Biochemist: What surface does the binder cover on this flavodoxin family protein from Eubacteriales? The binder is a 70-residue minibinder.

Target: MKTGIIVYSHTGHTKQAAELLLDSLRARGRDCELLEVTVSNPKPEANASRIQWTNKPDVEAFDQVVFASPVWGFSLSGVMKAYLESLSSLKGKKVSLFVTHQLPLPWMGGNAAVRQMKKICEDRGGQISAHAVVSWGEKRREQDLAAMVSRLS

Starting binder: QSALEKLAKLFRKLYREGKKEDGELPELSDKELKKLAKLVVERAKNNPNFAGSDFDEEEVAEMLKKIMKN

A model of the two together, with the target as the first chain:
């Protein structure tokens, strides 16, 4: 059983959350890798019509995948959306999802971002196992991170 | 349609979907609504539909209060 954590991170917050999950999965004896989605676009979310990939991870080797993204402008990051839409198949893979956002309440964009990721993954044959919304604000960060790690581990 | 009306339409949709998914949603005090409105204005700069708009934090706080009453 091989697990891949596929993360897009704009300011590093989503990657930090993904690293906590990586550490938890490895502490449980799981074979797990963290791979970053990266782009060369200067402002990939603002009016960019095309994504210029510098790293576009292949998920073929993984039996289980976690997709992690920031919320951007109250919905899913356009970079993560484009990445997921570029995948041909997730058939036979167990999929978990999480997003990070600055707003404290999941309904304010976090839930919508998860729903978008879920639909794209399901359209490609992935089976959603778990999902979480992590608020990166000081008040909720610690508890939301712990909840995400617990649900996805 | 004003930028505030477009933002309100978006947040009414998000709130309805949140209630459908999560059931009862947290209530916020007026102090909490003011803090939340500041964050909403900051994050709206990341949405192409709102990036060039100036939002009044007090108007956004009242918008959120009205939405969350329903």
């Amino acid at each position: 059983m091989k697990t891949g954590i596929i993360v897009y991170s704009h300011t590093g917050h989503t990657k930090q959350a993904a690293e906590l999950l990586l550490d938890s999965l490895r502490a449980r004896g799981r074979d797990c890798e963290l791979l970053e989605v990266t782009v060369s676009n200067p402002k990939p979310e603002a009016n960019a019509s095309r994504i210029q990939w510098t790293n576009k991870p292949d998920v073929e080797a993984f039996d289980q995948v976690v997709f992690a993204s920031p919320v951007w402008g109250f919905s899913l990051s356009g970079v993560m959306k484009a990445y997921l839409e570029s995948l041909s198949s997730l058939k036979g893979k167990k999929v978990s999802l999480f997003v990070t956002h600055q707003l404290p309440l999941p309904w304010m964009g976090g839930n919508a971002a998860v729903r978008q990721m879920k639909k794209i993954c399901e359209d490609r044959g992935g089976q959603i196992s778990a999902h979480a919304v992590v608020s990166w604000g000081e008040k909720r960060r610690e508890q939301d991170l712990a909840a995400m790690v617990s649900r996805l581990s | 349609q004003s930028a505030l009306e477009k933002l309100a339409k978006l947040f009414r949709k998000l709130y309805r979907e949140g209630k459908k998914e999560d059931g009862e949603l947290p209530e916020l005090s007026d102090k909490e609504l003011k803090k939340l409105a500041k964050l909403v204005v900051e994050r709206a700069k990341n949405n192409p539909n709102f990036a060039g708009s100036d939002f009044d934090e007090e108007e956004v706080a009242e918008m959120l209060k009205k939405i969350m009453k329903n």

Structural biologist: Mostly a hydrophobic patch formed by the target's loops, W72 to F74 and Q102 to M108, with N111 and R115 on a neighboring helix. All the structures and binding effects here are computed rather than measured.

Biochemist: What happens with L39F and L64A in the binder?

Structural biologist: Predicted binding is sharply reduced. In the parent, our best design so far, L39 in helix 2 rests on the target's L103, and L64 in helix 3 grazes M108. The mutant has no reliable placement, and either replacement could be responsible.

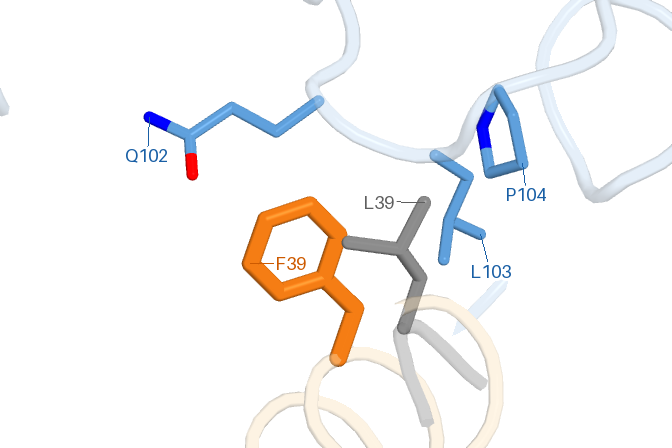
L39F beside target Q102, L103 and P104, with the old side chain gray, the new one orange and target residues blue. Here and below, any dashes link polar atoms that lie close in one sampled model; the text counts only contacts that most of the models share.

Biochemist: And L14A with L64I?

Structural biologist: The calculation strongly disfavors it. L14 in helix 1 lies against the target's W107 and M108, and alanine may leave a hollow there. But the docking is too uncertain to check, and L64 changes too.

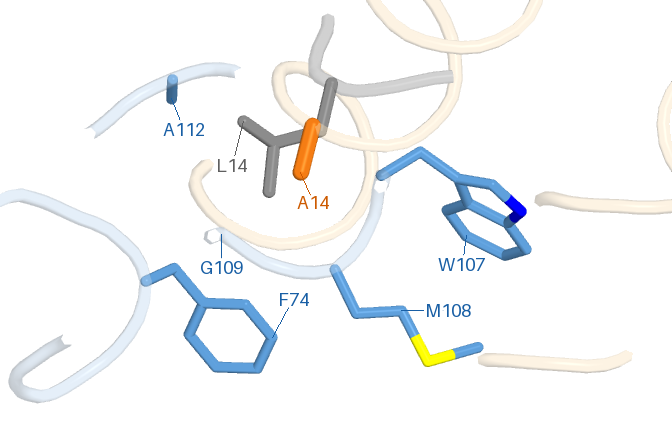
L14A with target F74, W107 and M108.

Biochemist: What about E21Y with L64A?

Structural biologist: Predicted affinity is much lower, with no dependable binding mode. Tyrosine cannot keep E21's salt bridge from helix 1 to the target's R115. All the mutants so far also alter L64, which might support the binder's own fold.

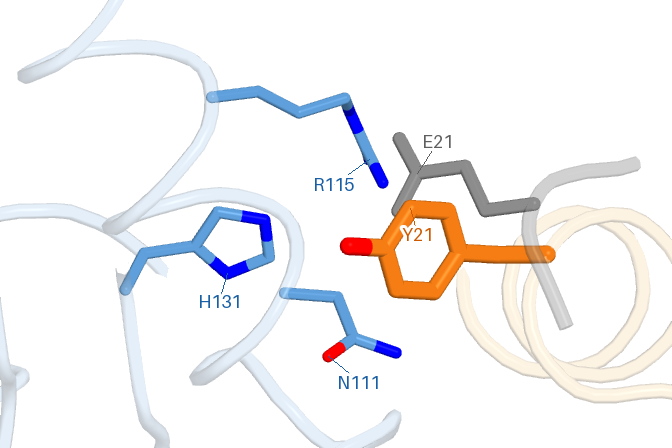
E21Y near target N111 and R115.

Biochemist: How do L39Y and V40Y fare together?

Structural biologist: They underperform badly in silico. These helix 2 neighbors normally meet the target's L103 and F74, respectively. Adjacent rings may be too bulky, though the model finds no convincing arrangement to show it.

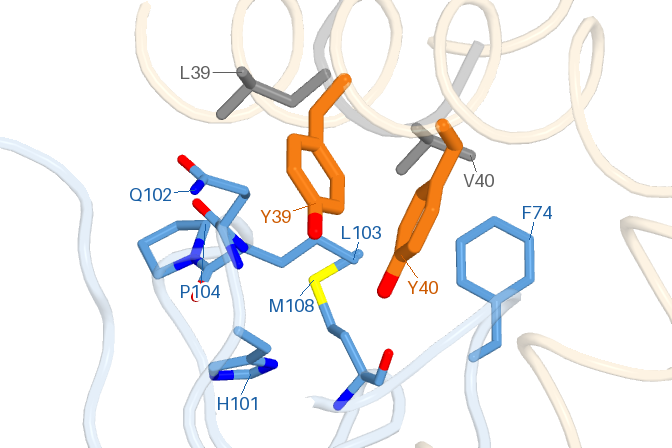
L39Y and V40Y overlaid on the parent's pose, near target F74 and L103.

Biochemist: And L25M with V40I?

Structural biologist: Predicted binding is reduced. Loop residue 25 still touches the target's W107, and residue 40 still touches F74. Binder P26 gains L105 while R43 loses L103, so the contacts offer no clear explanation.

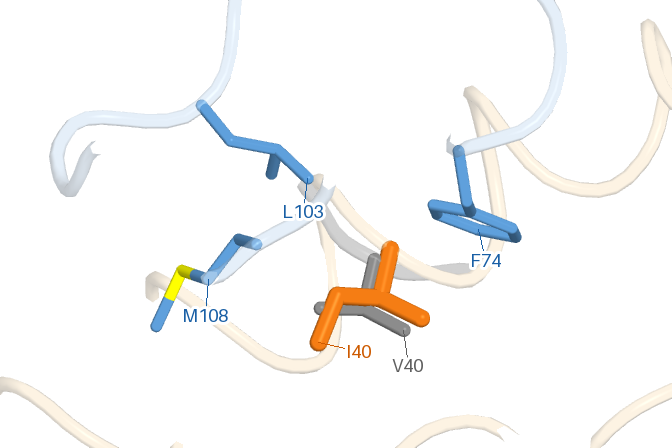
V40I with target F74, L103 and M108.

Biochemist: What does L39K do alone?

Structural biologist: Predicted binding is unchanged. Lysine only skims the target's Q102, L103 and P104, while binder L7 picks up F74. Leucine's packing on L103 seems dispensable, and the parent stays.

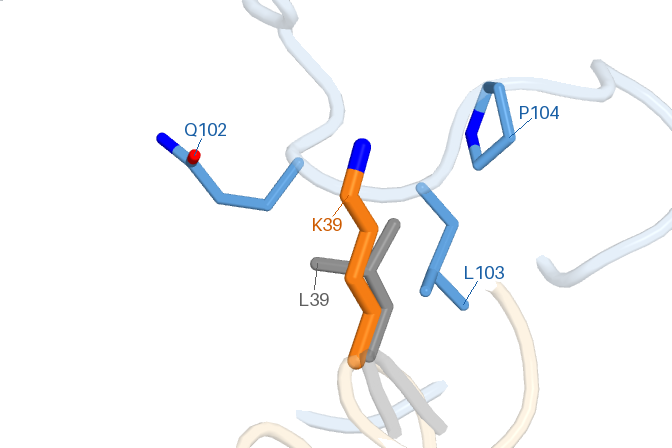
L39K beside target Q102, L103 and P104.

Biochemist: What about L14M?

Structural biologist: It outperforms the parent in silico and is carried forward. Leucine touches the target's W107 and M108, whereas methionine here touches F74 and M108. Binder P26 gains L105, and F11 loses M108. A flexible, unbranched hydrophobic chain probably fits this patch more easily.

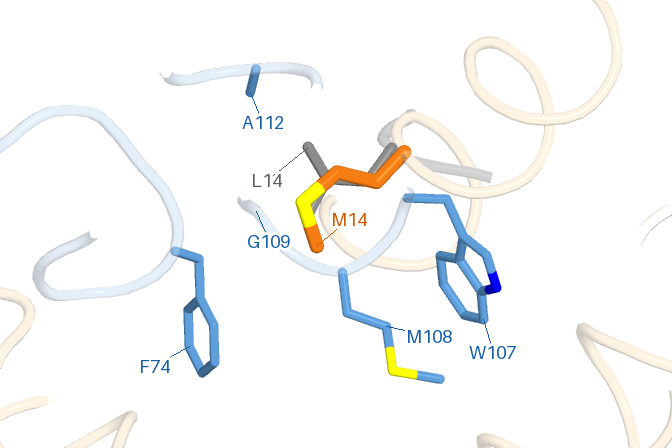
L14M among target F74, W107 and M108.

Biochemist: And E17R with E27K?

Structural biologist: Predicted affinity is higher, making this the new parent. The contacts don't explain why. In helix 1, E17's salt bridge to the target's R115 gives way to an arginine lying against a like charge. Binder E21 loses its packing on R115, and D22 its hydrogen bond to N111. Loop residue 27 has no lasting target contact before or after, and neither replacement can be credited alone.

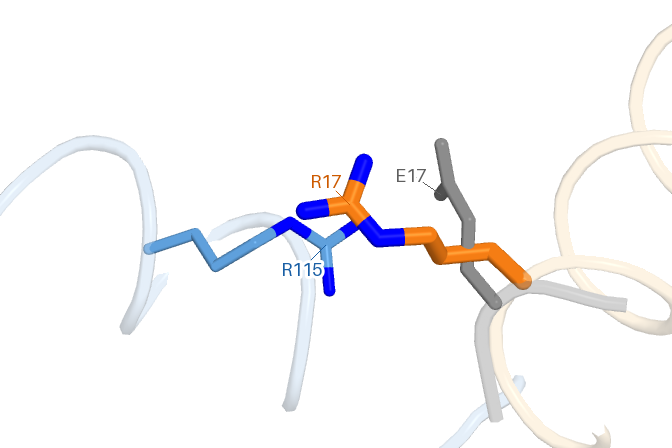
E17R next to target R115.

Biochemist: How does D22P fare?

Structural biologist: The calculation disfavors it. D22 only brushes the target's N111 in this parent. Proline loses that touch, and binder V40 loses L103. Proline may disturb the end of helix 1.

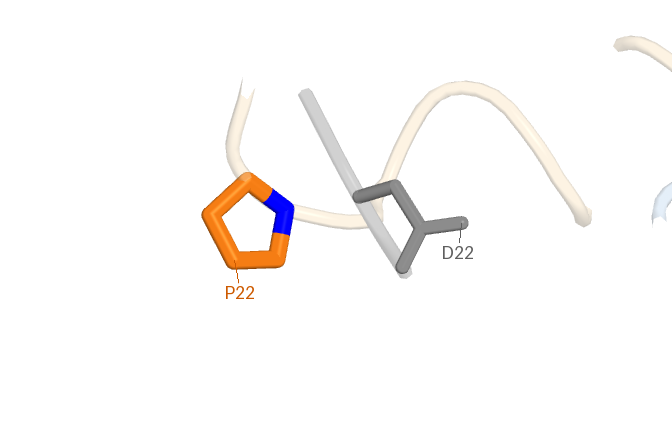
D22P, with the parent overlaid on the mutant's pose.

Biochemist: And A44P?

Structural biologist: Predicted binding is reduced. A44 nestles against the target's F74, and proline makes no stable contact. Lacking a backbone amide hydrogen, it probably distorts helix 2.

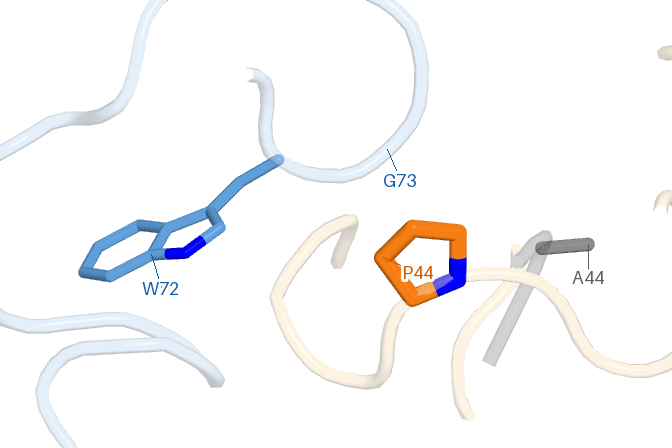
A44P near target W72 and G73, with the parent overlaid on the mutant's pose.

Biochemist: What about R17Q with E21Q?

Structural biologist: Predicted affinity is about the same, so the parent stays. Q17 hydrogen-bonds to the target's R115, removing the like-charge pairing, while Q21 trades its R115 salt bridge for a hydrogen bond to N111. Neutral polar side chains seem adequate here.

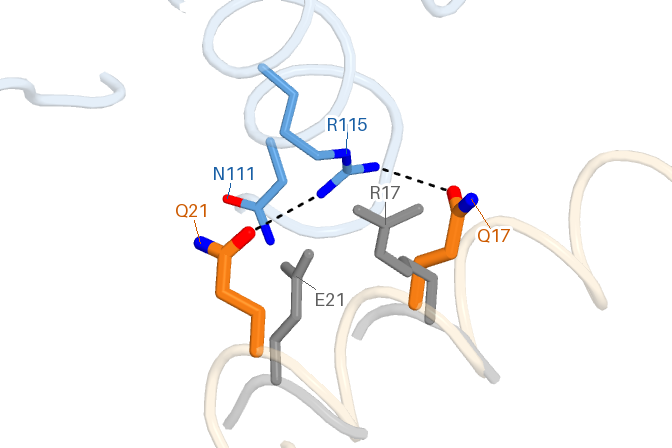
R17Q and E21Q with target N111 and R115.

Biochemist: And F11Y with E32K?

Structural biologist: The mutant underperforms by a wide margin in silico. In helix 1, F11 touches the target's F74 and W107, while tyrosine touches F74 and M108. Binder M14 loses W107, and V40 and R43 lose F74. In helix 2, lysine also breaks E32's salt bridge to the target's K139. A hydroxyl in the hydrophobic patch and the reversed charge could both be costly.

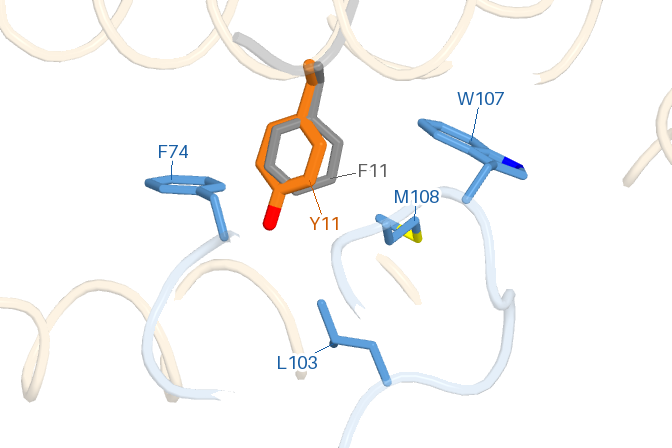
F11Y among target F74, L103, W107 and M108.

Biochemist: What happens with P26A and E32F?

Structural biologist: Predicted affinity is lower. Alanine loses the loop proline's contact with the target's L105. Phenylalanine reaches P104 but gives up the K139 salt bridge, and binder V40 loses L103. Both mutants lacking E32 fare worse, though neither isolates it.

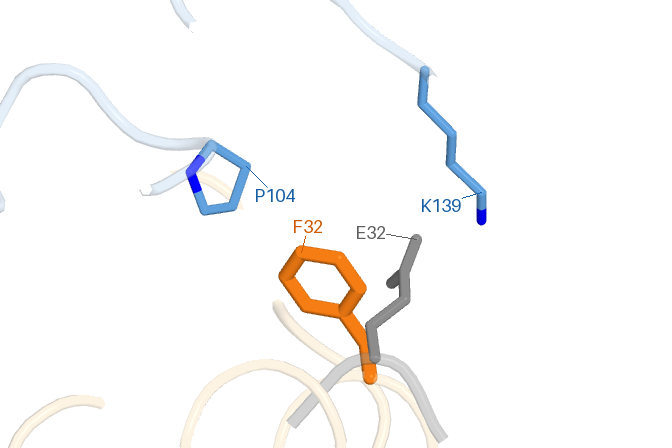
E32F near target P104 and K139.

Biochemist: And E21Q by itself?

Structural biologist: The calculation shows no real preference. Glutamine gives up the salt bridge to the target's R115 and only grazes N111, so that bridge appears to matter little in this parent.

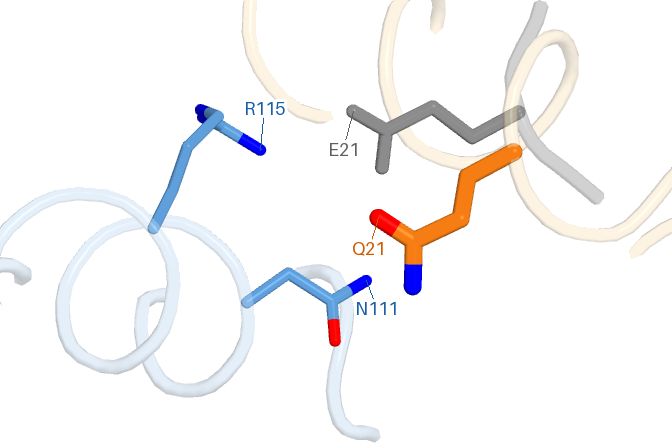
E21Q with target N111 and R115.

Biochemist: What about L36A with R43E?

Structural biologist: Predicted binding is improved, and this becomes the parent. Alanine keeps L36's contact with the target's P104 but releases M108. R43 lies across F74, Q102 and L103, whereas glutamate touches G73 and F74 and hydrogen-bonds to the G73 backbone. Binder L28 gains L105, and L39 gains Q102. Shorter side chains may let helix 2 settle better, but their contributions can't be separated.

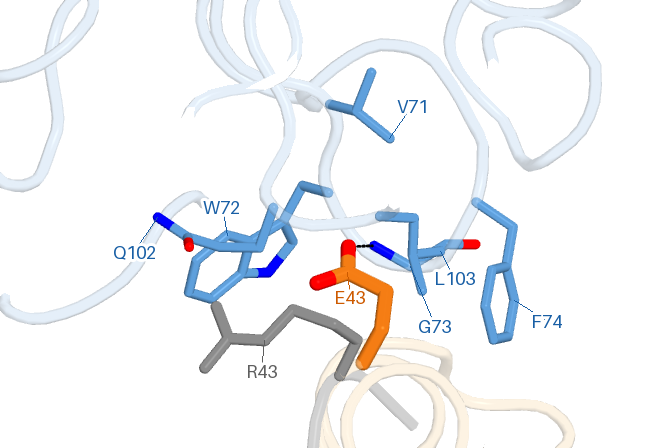
R43E with target G73, F74, Q102 and L103.

Biochemist: How does L39I fare?

Structural biologist: It matches the parent in silico and isn't kept. Isoleucine meets the target's Q102 and L103 just as leucine does. Added packing of binder L28 on P104 and E32 on K139 brings no evident benefit.

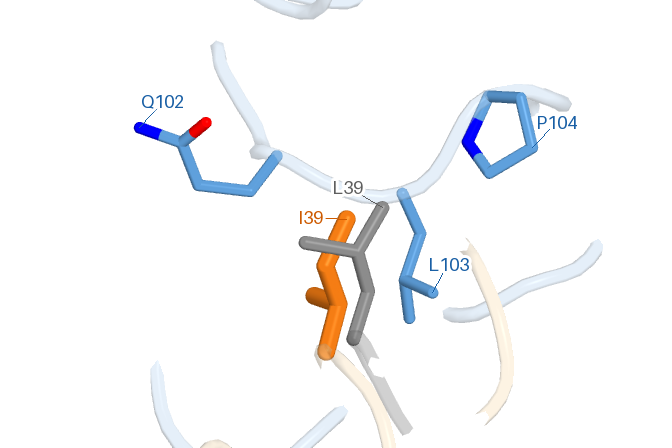
L39I beside target Q102, L103 and P104.

Biochemist: And R17Q with F50Y?

Structural biologist: Predicted binding is essentially unchanged. Glutamine stays against the target's R115 without the like charge, and tyrosine loses loop residue F50's faint touch on F74. Neither seems important.

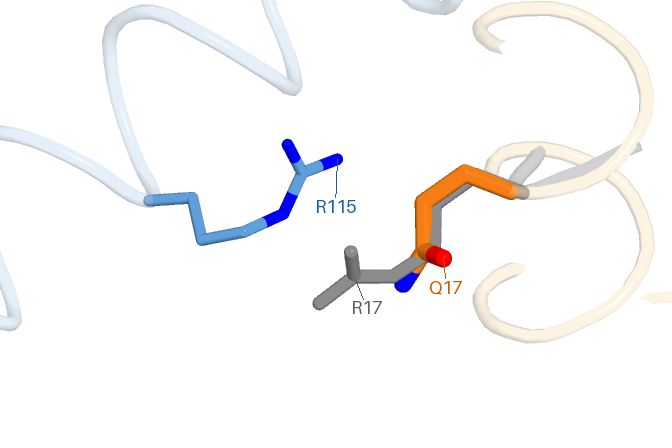
R17Q next to target R115.

Biochemist: What does L7Y do?

Structural biologist: The calculation disfavors it. L7 in helix 1 sits against the target's F74, which tyrosine hardly reaches. The larger, more polar ring presumably fits less well.

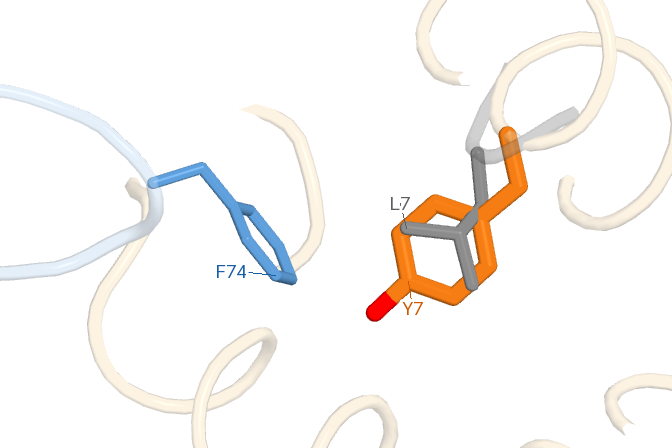
L7Y near target F74.

Biochemist: And R17D?

Structural biologist: Predicted affinity holds level, so the parent stays. Aspartate turns the like-charge pairing with the target's R115 into a salt bridge. Binder M14 also gains F74, and N46 a backbone hydrogen bond to W72. Charge at position 17 apparently counts for little.

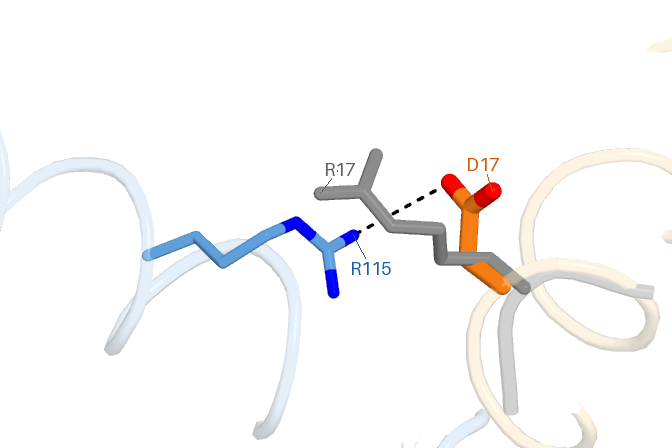
R17D next to target R115.

Biochemist: Which design is best overall?

Structural biologist: The one carrying L14M, E17R, E27K, L36A and R43E. Its predicted binding is greatly improved over the start, and its interface is modelled with confidence.

Final binder: QSALEKLAKLFRKMYRRGKKEDGELPKLSDKELKKAAKLVVEEAKNNPNFAGSDFDEEEVAEMLKKIMKN

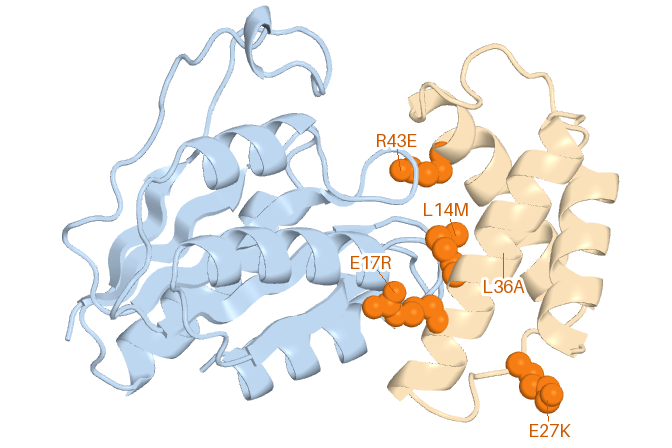
The final complex, with the target pale blue, the binder pale orange and side chains that differ from the start as orange spheres.

Biochemist: So what does this target want from a binder?

Structural biologist: The predictions favor hydrophobic cover for its F74, W107 and M108. Binder L7, L10, F11, V40 and A44 surround F74, while F11, M14, Y15, L25 and M68 meet W107. Methionine is preferred to leucine at 14, where it also reaches M108. P26 and L28 cover the target's L105.

Around that patch, the calculation favors a small residue at binder position 36 together with glutamate at 43, which joins N47 in hydrogen-bonding to the target's G73 backbone. An acid at 32, facing K139, looks worth keeping. Binder positions 17 and 21 tolerate several polar side chains, and 39 accepts leucine, isoleucine or lysine.

The predictions argue against proline at 22 or 44 and tyrosine at 7. On the weaker evidence of paired replacements, they also caution against tyrosine at 11 or 21, alanine at 14, rings at 39 or 40, and changing L64.